Mutations in a minibinder against Myxine glutinosa peptidyl-tRNA hydrolase 2

The target was peptidyl-tRNA hydrolase 2, mitochondrial-like, from Myxine glutinosa.

Target sequence: MVIRTIDMASTIRAREDGEEKLVLVVRSDLGMRKGKVAAQCAHAAVSAYKRAALHNAEGLQRWEHRGQPKEVLRAQDEKALSYLLTHARILGLQVSPVDDTLRTLIAPGSCTVLGIGPGAAGIIDIVTGHLNRY

Starting binder sequence: SSSEEIKEALKKLIRAAFKLALEVALMVIKYNNNGNGDGGDDDDDDDDDDAFEDLMEILRKIMKEVLEELRELLSS

A model of the two together, with the target as the first chain:
């Protein structure tokens, strides 16, 4: 069957290209110390994990089996995070914004870290590929 | 049985979330320890001690929040 032959080739290529990743984007304008940045990133990652467990269990399983690839990037300010969030949502990516809910930061209620994914690395790169690493 | 399967899945989820939180926190700390031009040397361990205490406090709060949300899901 021609269709099965094409499916086999596509399956082989998908196994070689099936990368998922989680991206955490940190606001650089708040002057957060390392511990606060680390905690806000951890919060965003757990929130993203919970969302994936509820809404994308198969993608979460692939991401876990591939070693949970993660990147931490930086964005200039809250406006930049808001743009990234909107862009990611338009492309169908899961987003997990974190605000100062623990009241340990200087700007309660504003978004400090944005989690994107876990999701297809190529699609996430469309949103975040221009950002510098944290 | 179905109740036991749900409890085991919940325990696995909680452990995975906690491990992920810790791994992310450590990764972020290491990024800055390798940073260039952060105004100093690689021996900013005094700042890291304060950051570590804040991190542990926030991680404890996040863990409690996750456990409460999961408990509510199971009780409904």

All structures and binding effects here are model predictions, and experiments might show otherwise.

The first candidate, L20H/I58D, was expected to bind more weakly than the starting design. In binder helix 1, Leu20 had packed against target Ala45, Tyr49, Trp63 and Lys70. His20 reached Gln68 and hydrogen-bonded to Glu64 but left Ala45 and Lys70. In helix 2, Asp58 kept target Ala39 but lost Leu102. Both mutations traded away nonpolar packing, a plausible cost.

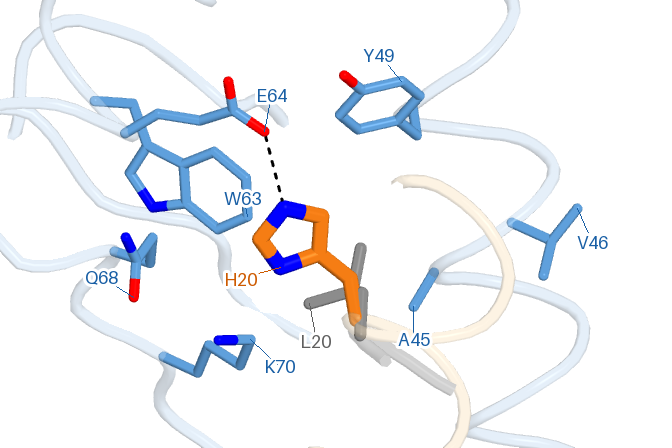
L20H near target Ala45, Tyr49, Trp63, Glu64 and Lys70, with the old side chain gray, the new one orange and target residues blue. The close-ups each come from a single predicted structure, whose polar contacts are dashed; a bond that most other predictions lack is treated as absent in the text.

L20Q/E23N/A25I was expected to reduce affinity. Gln20 hydrogen-bonded to target Gln68 and Lys70 but lost Ala45, and Asn23 replaced a salt bridge to Lys70 with a hydrogen bond. Ile25 added packing on target Ala38 and Ala42, evidently without rescuing the combination.

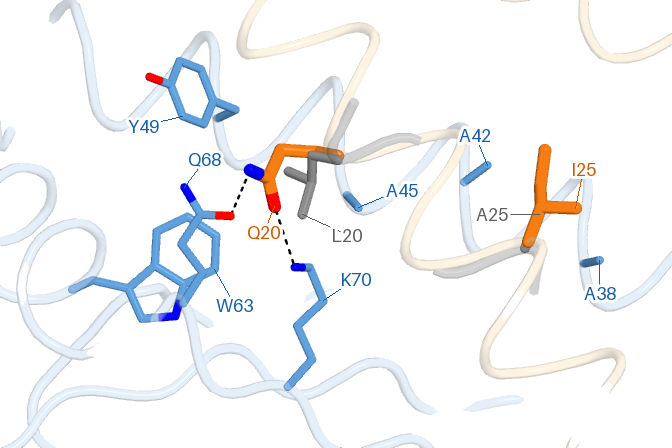
L20Q and A25I with target Ala38, Ala42, Ala45, Gln68 and Lys70.

With L55V/V66D, both in helix 2, the modelled interaction became much stronger, and this candidate became the working design. Val55 only grazed the target, as Leu55 had. Asp66 took over the salt bridge to target Lys50 from binder Glu69, while binder Asp54 gained contacts with target Gly35 and the Lys36 backbone. The helix may have seated better, though neither mutation could be credited alone.

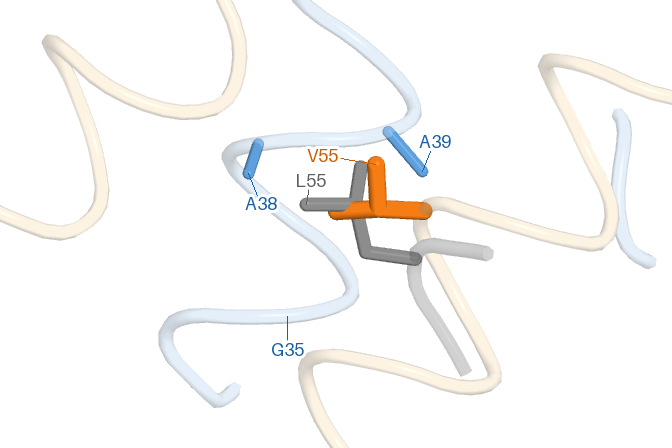
L55V beside target Gly35, Ala38 and Ala39.

L20H/D54E/E57P was predicted to destabilize the complex substantially. His20 again gave up target Ala45 while bonding to Glu64. Glu54 lost the aspartate's salt bridge and hydrogen bond to target Lys36, and both it and Pro57 lost Leu102. Proline, lacking a backbone NH, may also have disrupted helix 2.

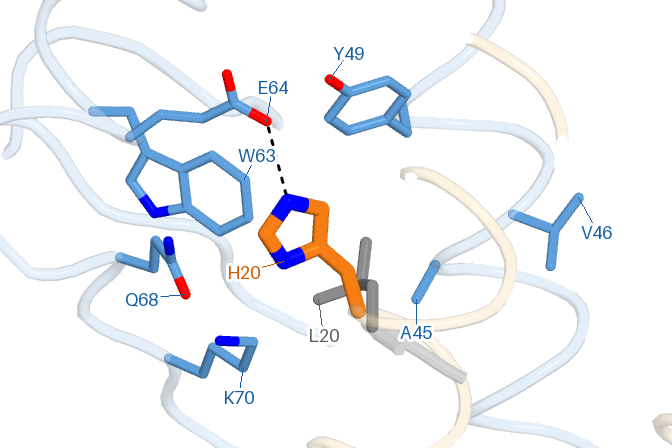
L20H among target Ala45, Tyr49, Trp63, Glu64 and Gln68.

A21G/A25I was expected to hurt binding. Gly21, like the alanine, only brushed target Ala42 and Val46. Ile25 packed on target Ala38 and Ala42, but binder Ala17, Glu23 and Ala51 lost packing on target Val46, Lys70 and Lys34, respectively. The larger residue may have wedged helix 1 away from the target.

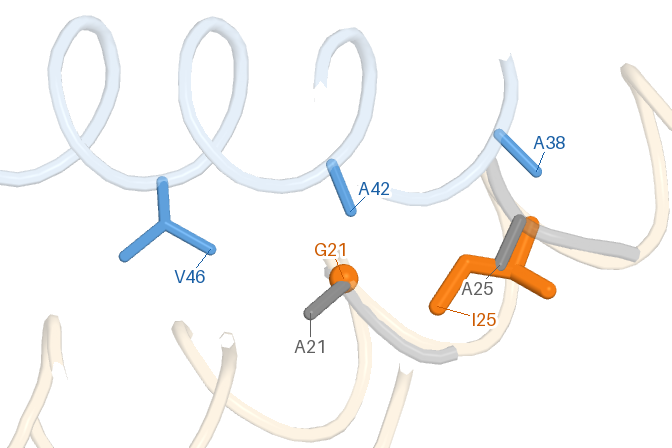
A25I and A21G facing target Ala38, Ala42 and Val46.

A25G/Y31Q was expected to enhance affinity and was carried forward. Gly25 barely met target Ala38. Gln31 kept the tyrosine's packing on target Tyr134 and added hydrogen bonds to the backbones of Val72 and Tyr134. Binder Ala21 and Val28 gained packing on target Ala42 and Val72. A closer approach and the amide's new bonds could each have contributed.

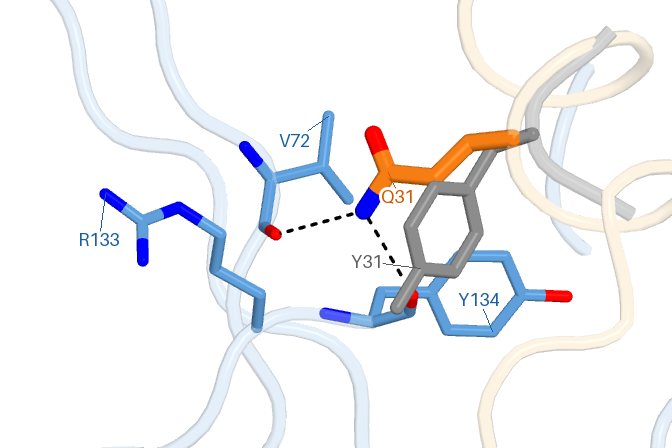
Y31Q beside target Val72, Arg133 and Tyr134.

Predicted affinity was essentially unchanged by L13V/A17S/E65K, and the working design was retained. Val13 still packed on target Tyr49, and Ser17 touched Val46 as well as Tyr49. Binder position 65 had no lasting target contact with either charge, consistent with tolerance of the reversal.

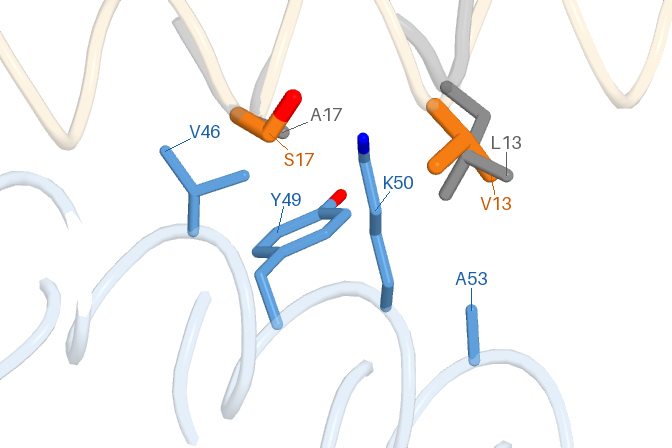
A17S and L13V near target Val46, Tyr49, Lys50 and Ala53.

A17S/I58E was likewise expected to make little difference and was not adopted. Ser17 behaved as before. Glu58 preserved the isoleucine's packing on target Ala39 and His43 and added a hydrogen bond to His43, while binder Gln31 lost its bond to the target Tyr134 backbone. Glutamate's methylene groups could apparently substitute for isoleucine here.

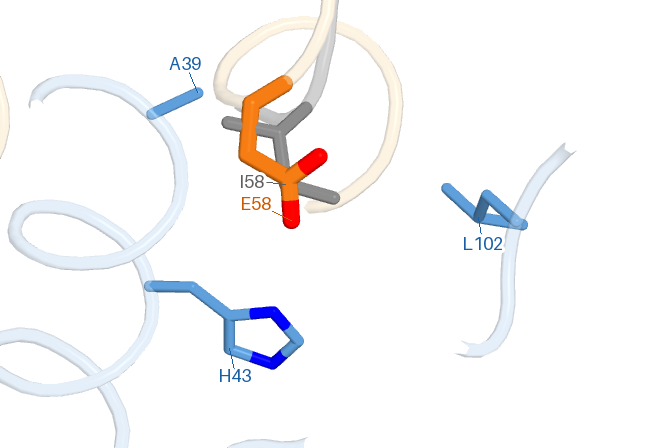
I58E with target Ala39, His43 and Leu102.

V24M/D45E/I62F was expected to be a far weaker binder. Met24 kept the valine's contacts with target Leu24, Cys41, Ala45 and Lys70 and added Ala42. Phe62 remained on target His43, and Glu45, in the binder loop, lost only a marginal contact with target Arg33. These contacts did not explain the drop, although crowding by the larger residues was possible.

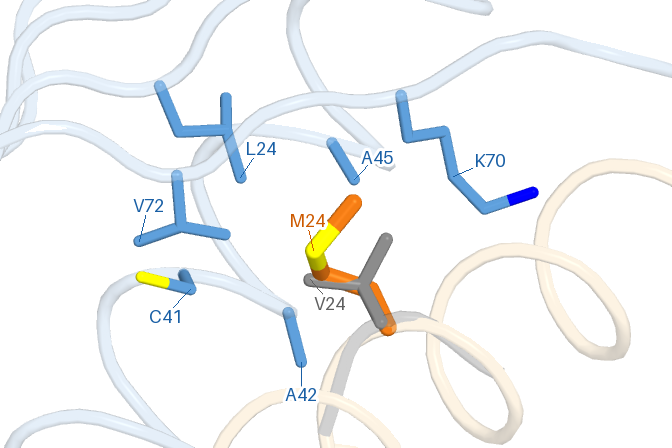
V24M among target Leu24, Cys41, Ala42, Ala45 and Lys70.

V24F/I29V/Q31M was expected to reduce affinity sharply. Phe24 reached target Leu22 and Val72 but left Cys41, and Val29 loosened the packing on Ala38. Met31 bonded to target Lys34 through its backbone but lacked the glutamine's bonds to Val72 and Tyr134. Binder Asn32 and Asn33 also lost hydrogen bonds, suggesting that the end of helix 1 had shifted.

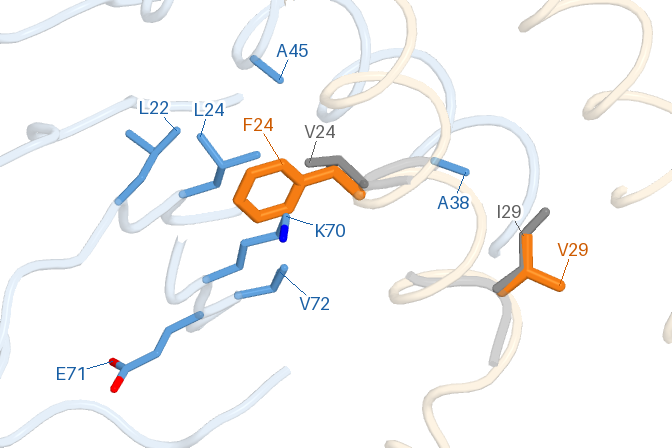
V24F and I29V with target Leu22, Leu24, Ala38, Ala45 and Val72.

The modelled interaction weakened with G25S/N32D/I62T. Asp32 gained a salt bridge to target Lys34 but lost the packing and hydrogen bond with Tyr134. Thr62 moved from target His43 to Val46 and bonded to Lys50 through its backbone. Ser25 made only faint contact, while binder Ala21 and Val24 lost target Ala42 and Ala45, perhaps reflecting a looser fit of helix 1.

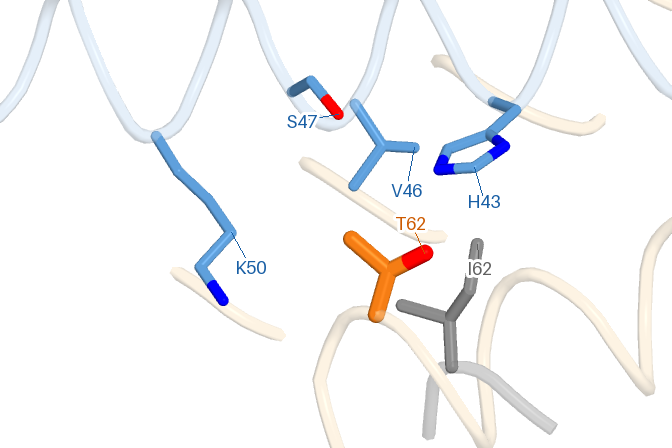
I62T near target His43, Val46 and Lys50.

A16F/A21Y was predicted to destabilize the complex severely. The two binder alanines had rested against target Tyr49 and Ala42, respectively. The mutant could not be placed reliably on the target, so its contacts were unknown. One or both aromatic rings probably exceeded the available space.

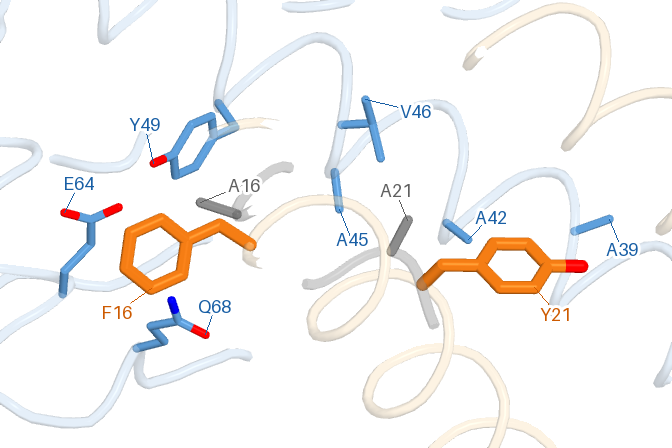
A16F and A21Y in an uncertain placement near target Ala42, Val46 and Tyr49.

For L20I/D44H/I62A, the expected loss of affinity was large. Ile20 kept target Tyr49 and Trp63 but lost Ala45 and Lys70, suggesting that side-chain shape mattered as well as hydrophobicity. Ala62 no longer packed on target His43, bonding only to Lys50 through its backbone. His44 lost a slight loop contact with target Lys34.

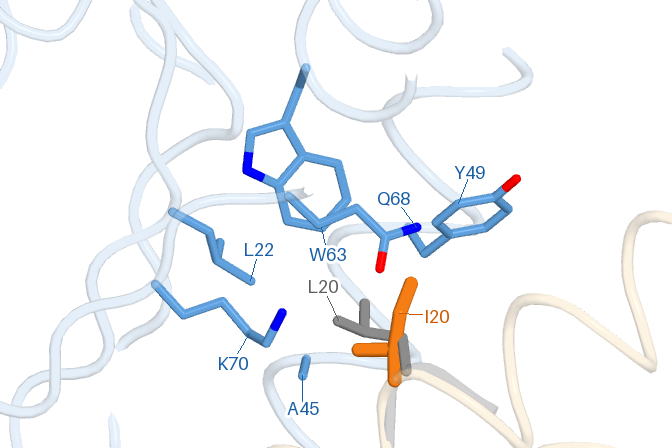
L20I among target Ala45, Tyr49, Trp63 and Lys70.

A21G/N32H/D66F was expected to be a stronger binder and became the working design. His32 preserved the asparagine's contacts with target Lys34 and Tyr134, including the hydrogen bond, while Gly21 lightened the contact with Ala42. Phe66 packed on target Lys50, and binder Glu69 regained the salt bridge, so both the lysine's aliphatic chain and its charge were engaged. The individual contributions were unresolved, but Gly21's presence suggested that Ile25 had been the liability in A21G/A25I.

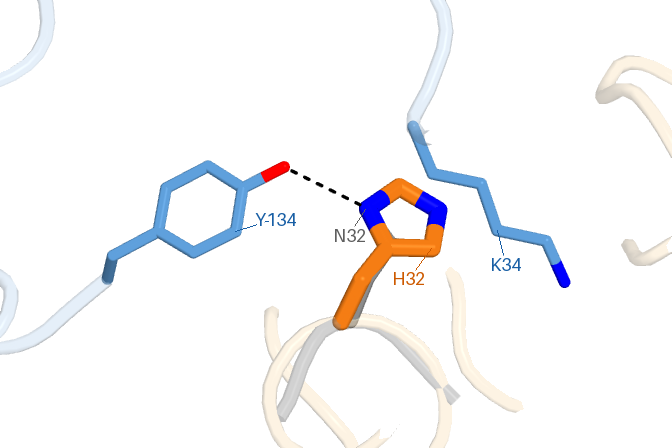
N32H beside target Lys34 and Tyr134.

L20I/V55A/I58K was expected to hurt binding greatly. Ile20 again lost target Ala45 and Lys70, and Ala55 shifted from Ala38 to Ala39. Lys58 left target Ala39, His43 and Thr101 to pack on Leu102 and bond to its backbone. Binder Phe52 and Leu59 gained contacts as the loop lost others, suggesting that helix 2 had been repositioned.

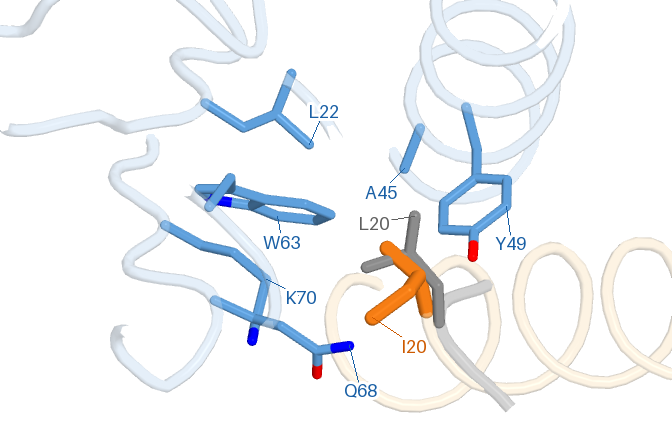
L20I with target Ala45, Tyr49, Trp63, Gln68 and Lys70.

N33E/D46T/F66E gave a weaker modelled interaction. Glu33 lost the hydrogen bond to target Lys34. Thr46 lost the aspartate's packing on target Arg33 and its bonds to the Lys34 and Gly35 backbones. Binder Val28 and Gln31 also lost contact with target Val72. Glu66 both packed on and formed a salt bridge with target Lys50, so the lost anchors elsewhere were the likelier cause.

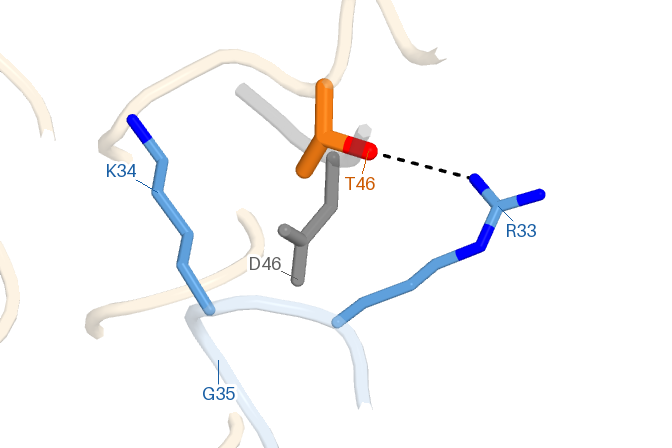
D46T near target Arg33, Lys34 and Gly35.

G35Q/I58E was expected to leave affinity about the same and was not adopted. Gln35, in the binder loop, only skimmed target Arg74 and Tyr134. Glu58 again packed on target Ala39 and His43 and hydrogen-bonded to His43, which may have offset its loss of Thr101.

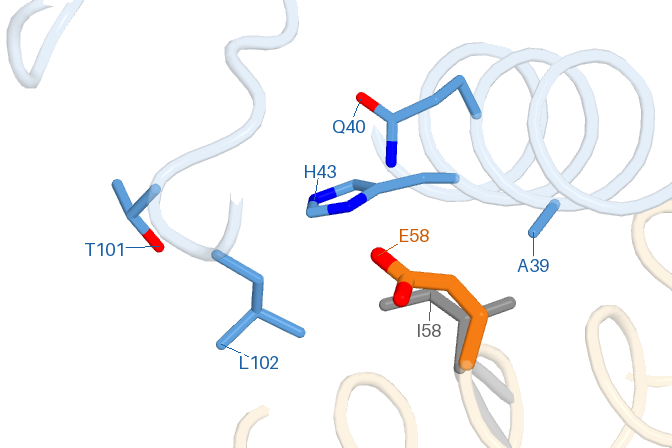
I58E with target Ala39, His43 and Thr101.

The best design overall combined L55V/V66D, A25G/Y31Q and A21G/N32H/D66F, ending with Phe66. It was expected to bind much more strongly than the starting design, and its interface was predicted with confidence.

Final binder sequence: SSSEEIKEALKKLIRAAFKLGLEVGLMVIKQHNNGNGDGGDDDDDDDDDDAFEDVMEILRKIMKEFLEELRELLSS

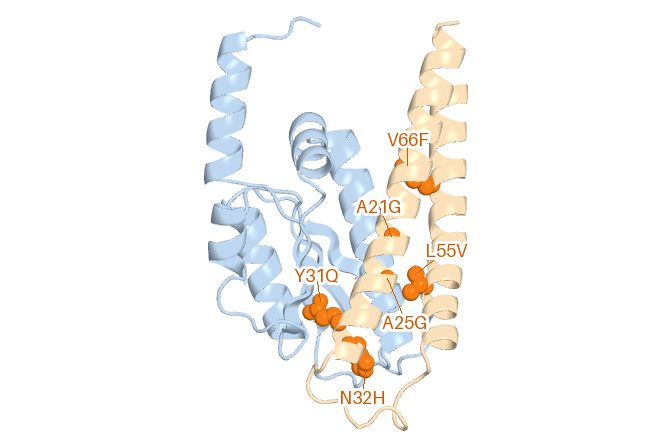
The final complex, with the target pale blue, the binder pale orange and side chains that differ from the start shown as orange spheres.

Although mutations were always tested in combination, the predictions favored a close-fitting nonpolar face on helix 1. Binder Leu20 lay against target Ala45, Tyr49, Trp63 and Lys70, beside the Glu23 salt bridge to Lys70, and binder Val24 and Val28 packed around target Cys41. Small residues suited binder positions 16, 21 and 25. Polar residues able to hydrogen-bond suited positions 31 to 33, facing target Val72, Tyr134 and Lys34, and loop aspartates engaged target Arg33 to Gly35. On helix 2, the predictions favored Val55 near target Ala38, isoleucine or glutamate at 58 and Ile62 against target His43, and Phe66 with Glu69 at target Lys50.

The predictions argued against replacing binder Leu20, even with isoleucine, enlarging position 24, adding bulk at 16, 21 or 25, or placing proline within helix 2. Candidates that changed Ile62 or gave up the hydrogen bonds of binder residues 31 to 33 and Asp46 were also expected to bind more weakly.